Engineer: The binder covers a patch of strands and neighbouring loops on a TonB family protein from Acinetobacter.

The target sequence is QWSRSPRLTVSPKDLQGEARSVVVLIEAEEKGKITNVRVTRSSGIPSLDDKVVRAVRSAKVKPYMENGVAYPSIAEQPCEVTP

The starting nanobody is QVQLQESGGGLVMTGGSLRLSCAVSGRTDSINLMAWFRQAPGKEREFVSGMLWNYGVTYSADSVKDRFTISRDKTKNTVYLQMNSLKPEDTAVYYCAARVGSDRTYRFPESEFDYWGQGTQVTVSS

Folding the sequences together gives this model.
């Protein structure tokens, strides 16, 4: 569903030695531009949550088309980050 | 197996306000998306405002987003549309719609919605 995938660089210190998970809700307009990202389940590390949100906001999603018409969408996206 | 019943429509002056209600009954535990649509005479039915049921997150059409607010009362199984600053172009039959299932992607074309109410007329006069 990504036309341009999120790019995220994290240090081992950012993860505190453990795999982390953040769930975000992504709003995208008809052409796939992401217009809003909100955290629905925090990783427990606010700075990591912020990095994930920034990475997702710089990405793009593949537009949803129905009968040649593009529609905006909202999607719940789990994001897993490993050391 | 979901029933939707709209109420609260009527005649109102330009600049006025109205609150629509949608009573939700039946097998409501699988609802994941609720929305209001409207259809003016001679026009296709169009999306107005929707709510992601599990999160309470709302999304509204640009033409109404500063004036209309979707909300809910879970204790009454009721969804509302608060309409403020009404204009003659808001005149339409307003429909409540529901989607059931577990899909975590939310979109608002009519085809996404499984259950529909009968509609309630809103008329905005000059």
């Amino acid at each position: 569903q990504w036309s341009r995938s999120p790019r995220l660089t994290v240090s081992p210190k950012d993860l505190q030695g453990e795999a982390r998970s953040v769930v975000v809700l992504i709003e995208a307009e008809e052409k796939g531009k992401i217009t809003n990202v909100r955290v629905t389940r925090s990783s427990g590390i606010p700075s990591l949550d912020d990095k994930v949100v920034r990475a997702v906001r710089s990405a793009k999603v593949k537009p949803y088309m129905e009968n040649g018409v593009a529609y905006p969408s909202i999607a719940e996206q789990p994001c897993e980050v490993t050391p | 197996q979901v029933q939707l019943q709209e109420s609260g429509g009527g005649l109102v002056m330009t600049g006025g306000s109205l609150r629509l209600s949608c009573a939700v009954s039946g097998r409501t535990d699988s609802i994941n998306l609720m929305a209001w649509f409207r259809q003016a005479p001679g026009k296709e039915r169009e999306f107005v405002s929707g709510m992601l049921w599990n999160y309470g997150v709302t999304y509204s059409a640009d033409s109404v987003k500063d004036r209309f607010t979707i909300s809910r009362d879970k204790t009454k199984n009721t969804v509302y549309l608060q309409m403020n600053s009404l204009k003659p172009e808001d005149t339409a039959v307003y429909y409540c719609a529901a989607r059931v299932g577990s899909d975590r992607t939310y979109r608002f074309p009519e085809s996404e919605f499984d259950y529909w109410g009968q509609g309630t007329q809103v008329t905005v006069s000059s």

How do they meet, numbering each chain sequentially?

Analyst: The binder's CDR2 lies against target L25, R38, T40, P72, I74 and E76. Its CDR3 pairs backbones with the strand carrying target I74 and E76, and reaches target Y64, E66, Y71 and S73. All structures and binding effects here are computed, not measured.

Engineer: What happens in the first trial, with Y to F at position 59 and S to Y at position 111?

Analyst: The design ranks far worse. Binder Y59 rested on target P72, and binder S111 hydrogen-bonded to target E66. The variant has no reliable modelled placement, and neither replacement can be singled out.

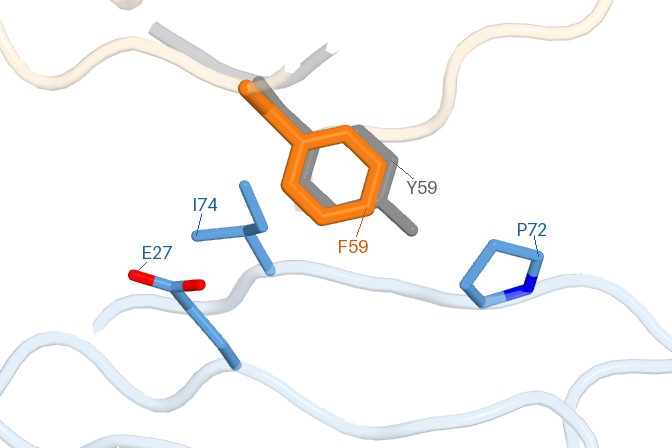
Y to F at position 59 near target E27, P72 and I74, with the old side chain gray, the new one orange and target residues blue. The close-ups each come from a single predicted structure, whose polar contacts are dashed; the discussion ignores those that don't recur across predictions.

Engineer: And R to I at position 107 with P to R at position 109?

Analyst: The modelled interaction gets stronger. Isoleucine keeps the old arginine's contacts with target Y64 and S73. The new R109 lies against target Y71 as proline did, adding a hydrogen bond to it and a salt bridge to target E66. Binder V57 loses its packing on target L25. Either replacement could supply the gain, and both enter the baseline.

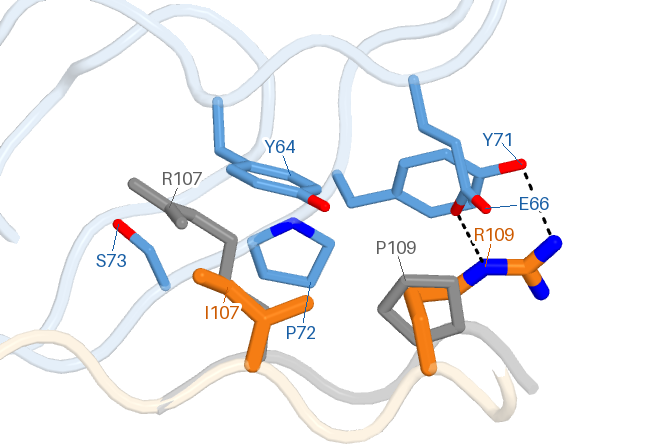
R to I at position 107 and P to R at position 109, with target Y64, E66, Y71, P72 and S73.

Engineer: What about V to L at position 57?

Analyst: It is predicted to bind more tightly. Valine only grazed target L25 and R38, whereas leucine settles against R38, probably because its extra carbon gives it the reach. L57 joins the baseline.

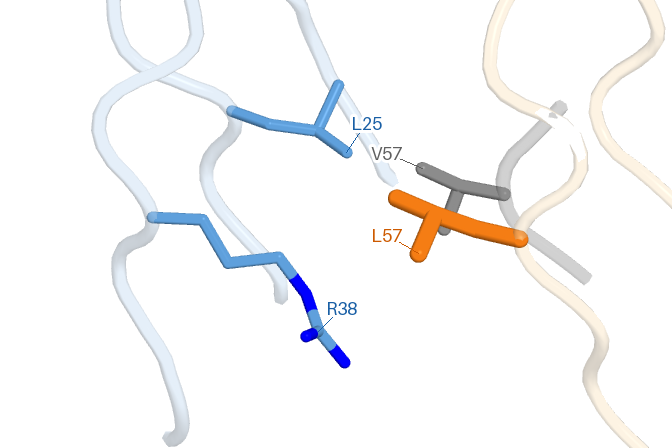
V to L at position 57, with target L25 and R38.

Engineer: How does Y to Q at position 59 fare?

Analyst: It ranks about the same, so the baseline stays. By now tyrosine hydrogen-bonds to target E27 and rests on E27 and I74, while glutamine just brushes target P72 and I74. Binder L57 shifts from target R38 to E27 and I74, and binder Y55 gains target L25, which may compensate. Binder R109 loses its salt bridge and hydrogen bond.

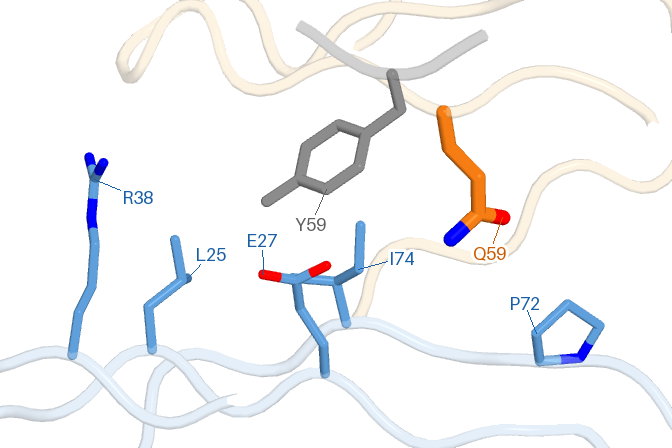
Y to Q at position 59, with target L25, E27, R38, P72 and I74.

Engineer: And I to Q at position 107?

Analyst: The modelled interaction gets much weaker. Both side chains touch target Y64 and S73, so the contacts don't explain it. Perhaps a polar amide sheds water here without gaining a hydrogen bond in return.

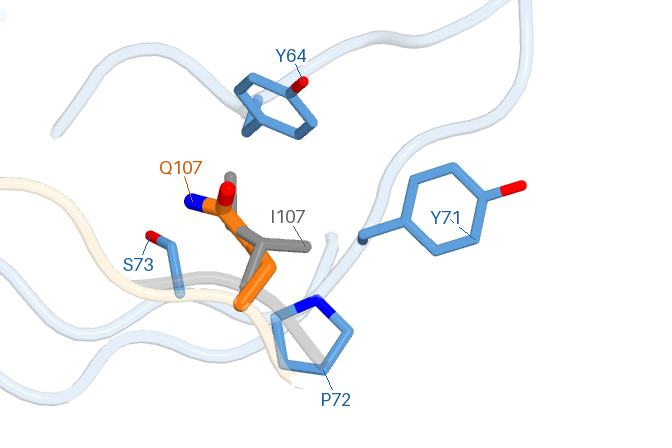
I to Q at position 107, with target Y64, Y71, P72 and S73.

Engineer: What does Y to I at position 106 do?

Analyst: It is predicted to be very harmful. The backbone hydrogen bond and packing with target I74 survive, but tyrosine's packing and hydrogen bond with target E76 disappear. Isoleucine is shorter and has no hydroxyl, so that lost link is a likely cause.

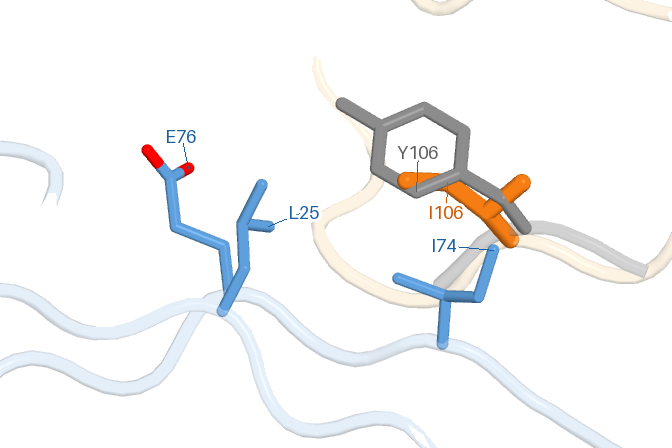
Y to I at position 106, with target L25, I74 and E76.

Engineer: Take L to F at position 52 with S to G at position 111.

Analyst: That pair ranks far worse. Binder L52 sat against target L25 and I74, and binder S111 bonded to target E66. The new arrangement is too uncertain to read. A ring might crowd the site, and glycine has no hydroxyl, but the effects can't be separated.

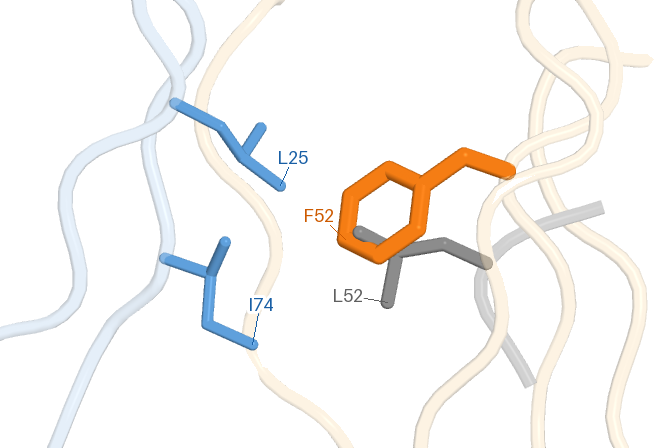
L to F at position 52, with target L25 and I74.

Engineer: And R to Y at position 104 with Y to I at position 106?

Analyst: Predicted binding is much weaker. The original residues made backbone hydrogen bonds to target E76 and I74, respectively, and the variant finds no dependable position. Since I106 is already very harmful alone, this says little about Y104.

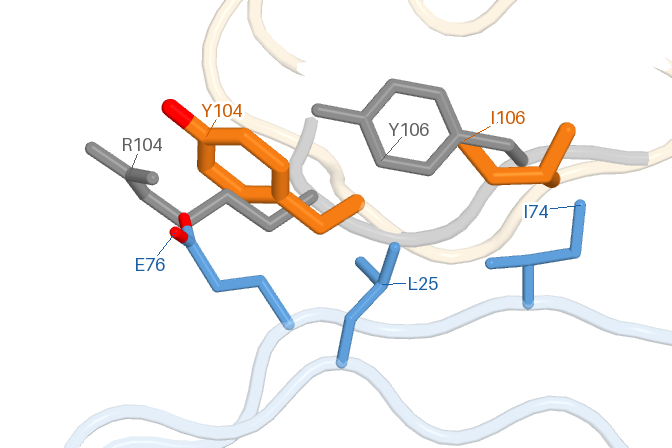
R to Y at position 104 and Y to I at position 106, with target L25, I74 and E76.

Engineer: What comes of I to P at position 107?

Analyst: The design ranks much worse. Proline keeps target Y64 but loses S73. CDR2 contacts also rearrange, with binder Y59 losing its bond to target E27. Proline restricts the backbone, so it may distort the segment beside the paired strand.

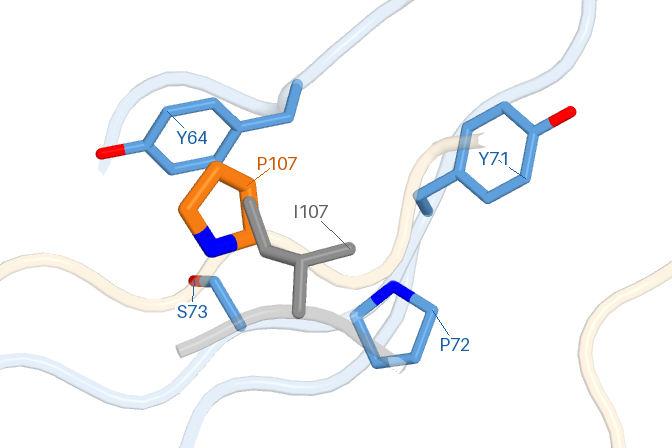
I to P at position 107, with target Y64, Y71, P72 and S73.

Engineer: And I to L at position 107?

Analyst: This replacement is predicted to be harmless, with no real gain, so I107 stays. Leucine, similarly sized and nonpolar, meets the same target Y64 and S73. Binder T105 picks up target Y64, while binder R109 and E112 lose polar links to the target at little apparent net cost.

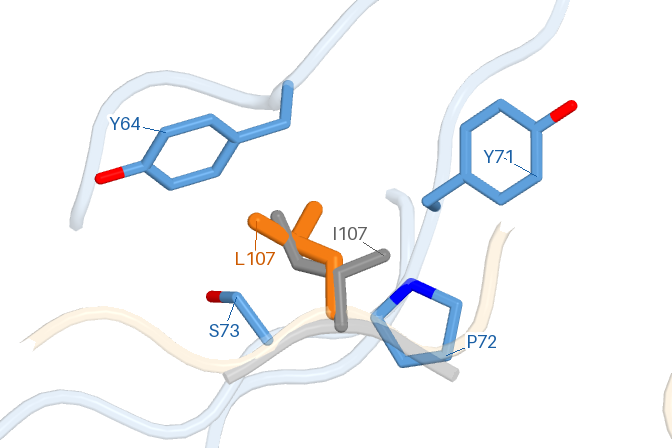
I to L at position 107, with target Y64, Y71, P72 and S73.

Engineer: How about I to F at position 107?

Analyst: The modelled interaction becomes far weaker. The ring adds target Y71 and P72 to Y64 and S73, but binder Y106 loses its hydrogen bond to target E76, and binder R109 switches its bond from target Y71 to Y64. The extra bulk seems to disturb its neighbours.

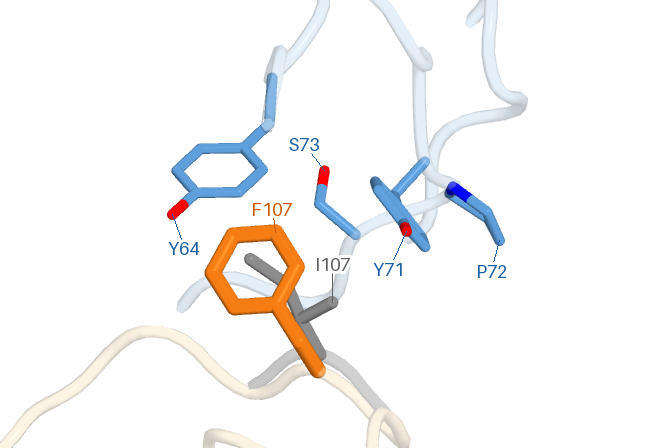
I to F at position 107, with target Y64, Y71, P72 and S73.

Engineer: What about T to V at position 105?

Analyst: The design ranks better. Threonine skimmed target S73, I74 and A75, while valine rests against target Y64. A methyl in place of the hydroxyl plausibly suits that aromatic neighbour. Binder I107 gains target Y71. Binder R109 loses its salt bridge and hydrogen bond but packs against target E66, and binder E112 loses its bond to target Y64. V105 enters the baseline.

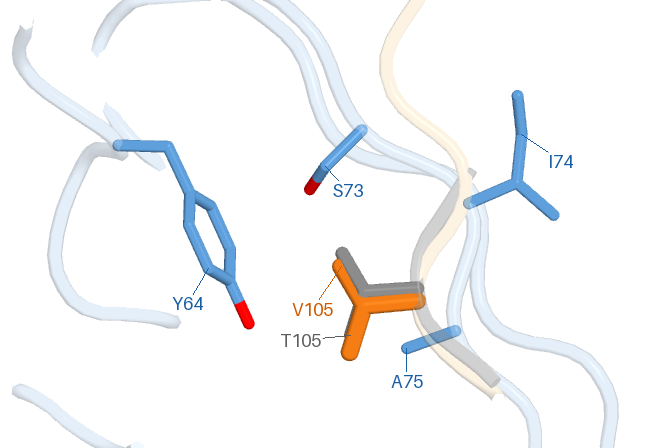
T to V at position 105, with target Y64, S73, I74 and A75.

Engineer: And Y to D at position 59?

Analyst: It is predicted to bind far more weakly. Tyrosine's contacts with target E27 and I74 vanish, and aspartate holds nothing consistently. Binder L57 also leaves target R38, and binder V105 leaves target Y64. Since neutral glutamine was tolerated, repulsion from target E27 is a plausible reason.

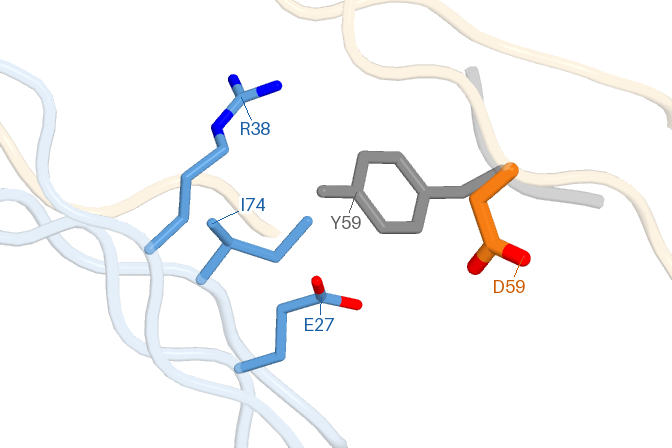
Y to D at position 59, with target E27, R38 and I74.

Engineer: What follows from L to Y at position 57 with R to Y at position 109?

Analyst: Together they are predicted to be very harmful. Binder Y57 keeps target R38, adds L25 and I74, and hydrogen-bonds to target E27 and N36. Binder Y109 covers target E66 and Y71 as arginine did. However, binder Y59 and S111 lose their bonds to target E27 and E66. The rings may displace those partners, though neither is tested alone.

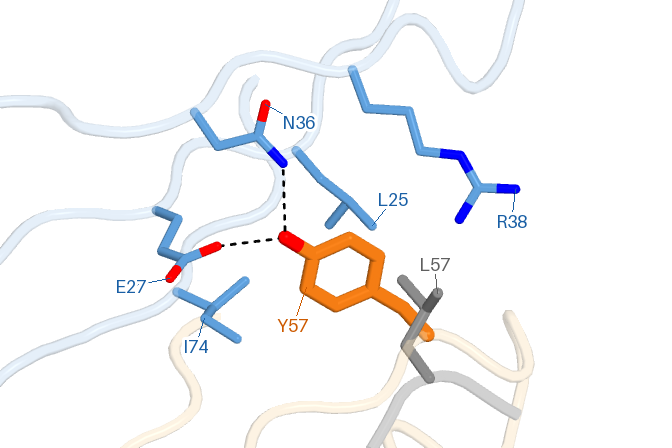
L to Y at position 57, with target L25, E27, N36, R38 and I74.

Engineer: And R to L at position 104?

Analyst: The modelled interaction is essentially unchanged, and the baseline keeps R104. Both residues lie against target E76 and bond to it backbone to backbone, which suggests the positive charge is dispensable.

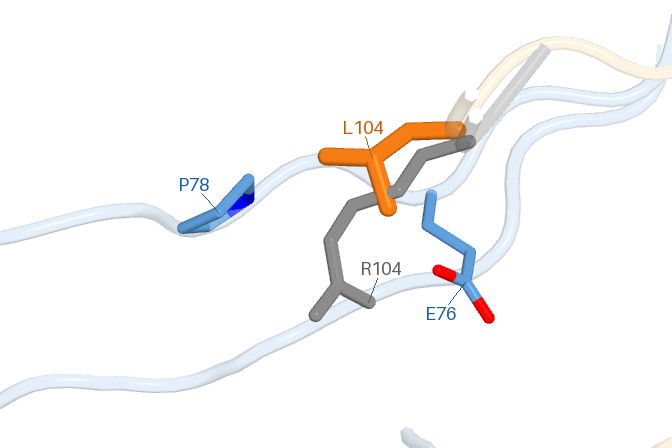
R to L at position 104, with target E76 and P78.

Engineer: How does L to G at position 52 turn out?

Analyst: It ranks far worse, and its placement on the target is uncertain. Leucine rested on target I74. Glycine probably leaves that nonpolar surface uncovered and may loosen CDR2.

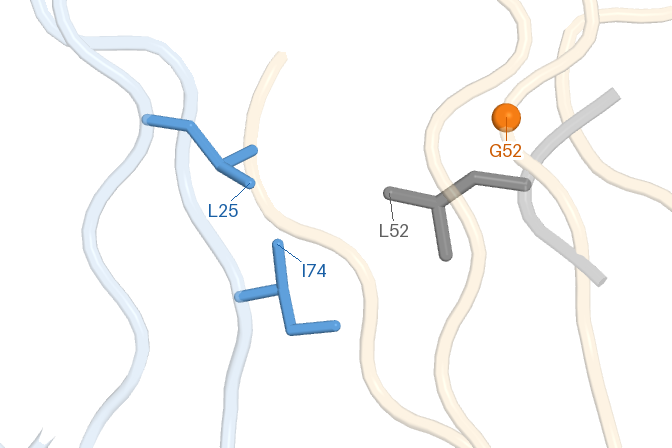
L to G at position 52, with target L25 and I74.

Engineer: And R to E at position 104 with Y to V at position 106?

Analyst: Much weaker binding is predicted, with no trustworthy arrangement to inspect. Both original residues bonded to target E76. Glutamate could repel it, and valine cannot replace tyrosine's hydrogen bond, but their shares are unknown.

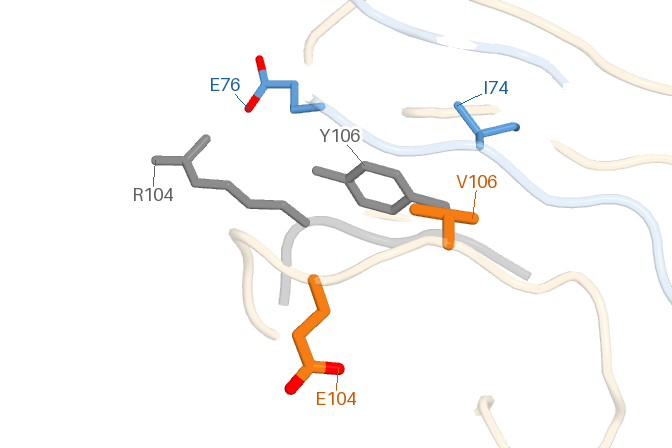
R to E at position 104 and Y to V at position 106, with target I74 and E76.

Engineer: Which design comes out best overall?

Analyst: The baseline carrying L57, V105, I107 and R109. It ranks far better than the start, and its interface is predicted with confidence.

Its sequence is QVQLQESGGGLVMTGGSLRLSCAVSGRTDSINLMAWFRQAPGKEREFVSGMLWNYGLTYSADSVKDRFTISRDKTKNTVYLQMNSLKPEDTAVYYCAARVGSDRVYIFRESEFDYWGQGTQVTVSS

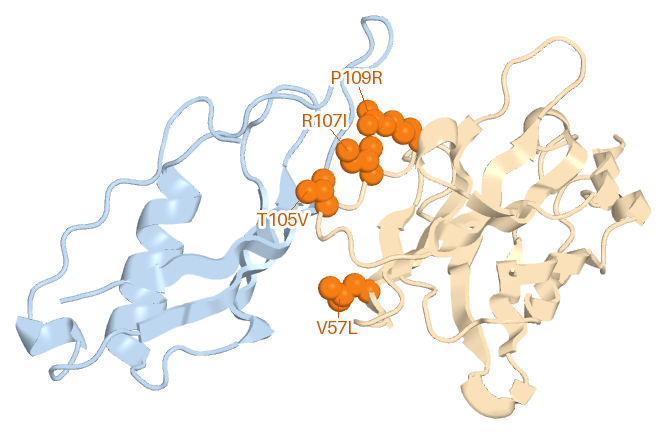
The whole final complex, with the target pale blue, the binder pale orange and side chains that differ from the start as orange spheres.

Engineer: So what does this target want from a binder?

Analyst: The predictions favor backbone pairing from binder positions 104 and 106 to target E76 and I74. Position 104 accepts arginine or leucine, while 106 does best as tyrosine, bonded to E76. Around target Y64, they favor valine at binder position 105 and isoleucine or leucine at 107. Binder R109 and S111 cover target E66, though neither is changed alone.

In CDR2, they favor leucines at 52 and 57, against target I74 and R38, and tyrosine or glutamine at 59. Binder Y55 bonds to target E76 but is never varied. They disfavor glycine at 52, aspartate at 59, isoleucine at 106, and glutamine, proline or phenylalanine at 107. Added rings deserve caution, because touching more of the target can come at the expense of existing hydrogen bonds.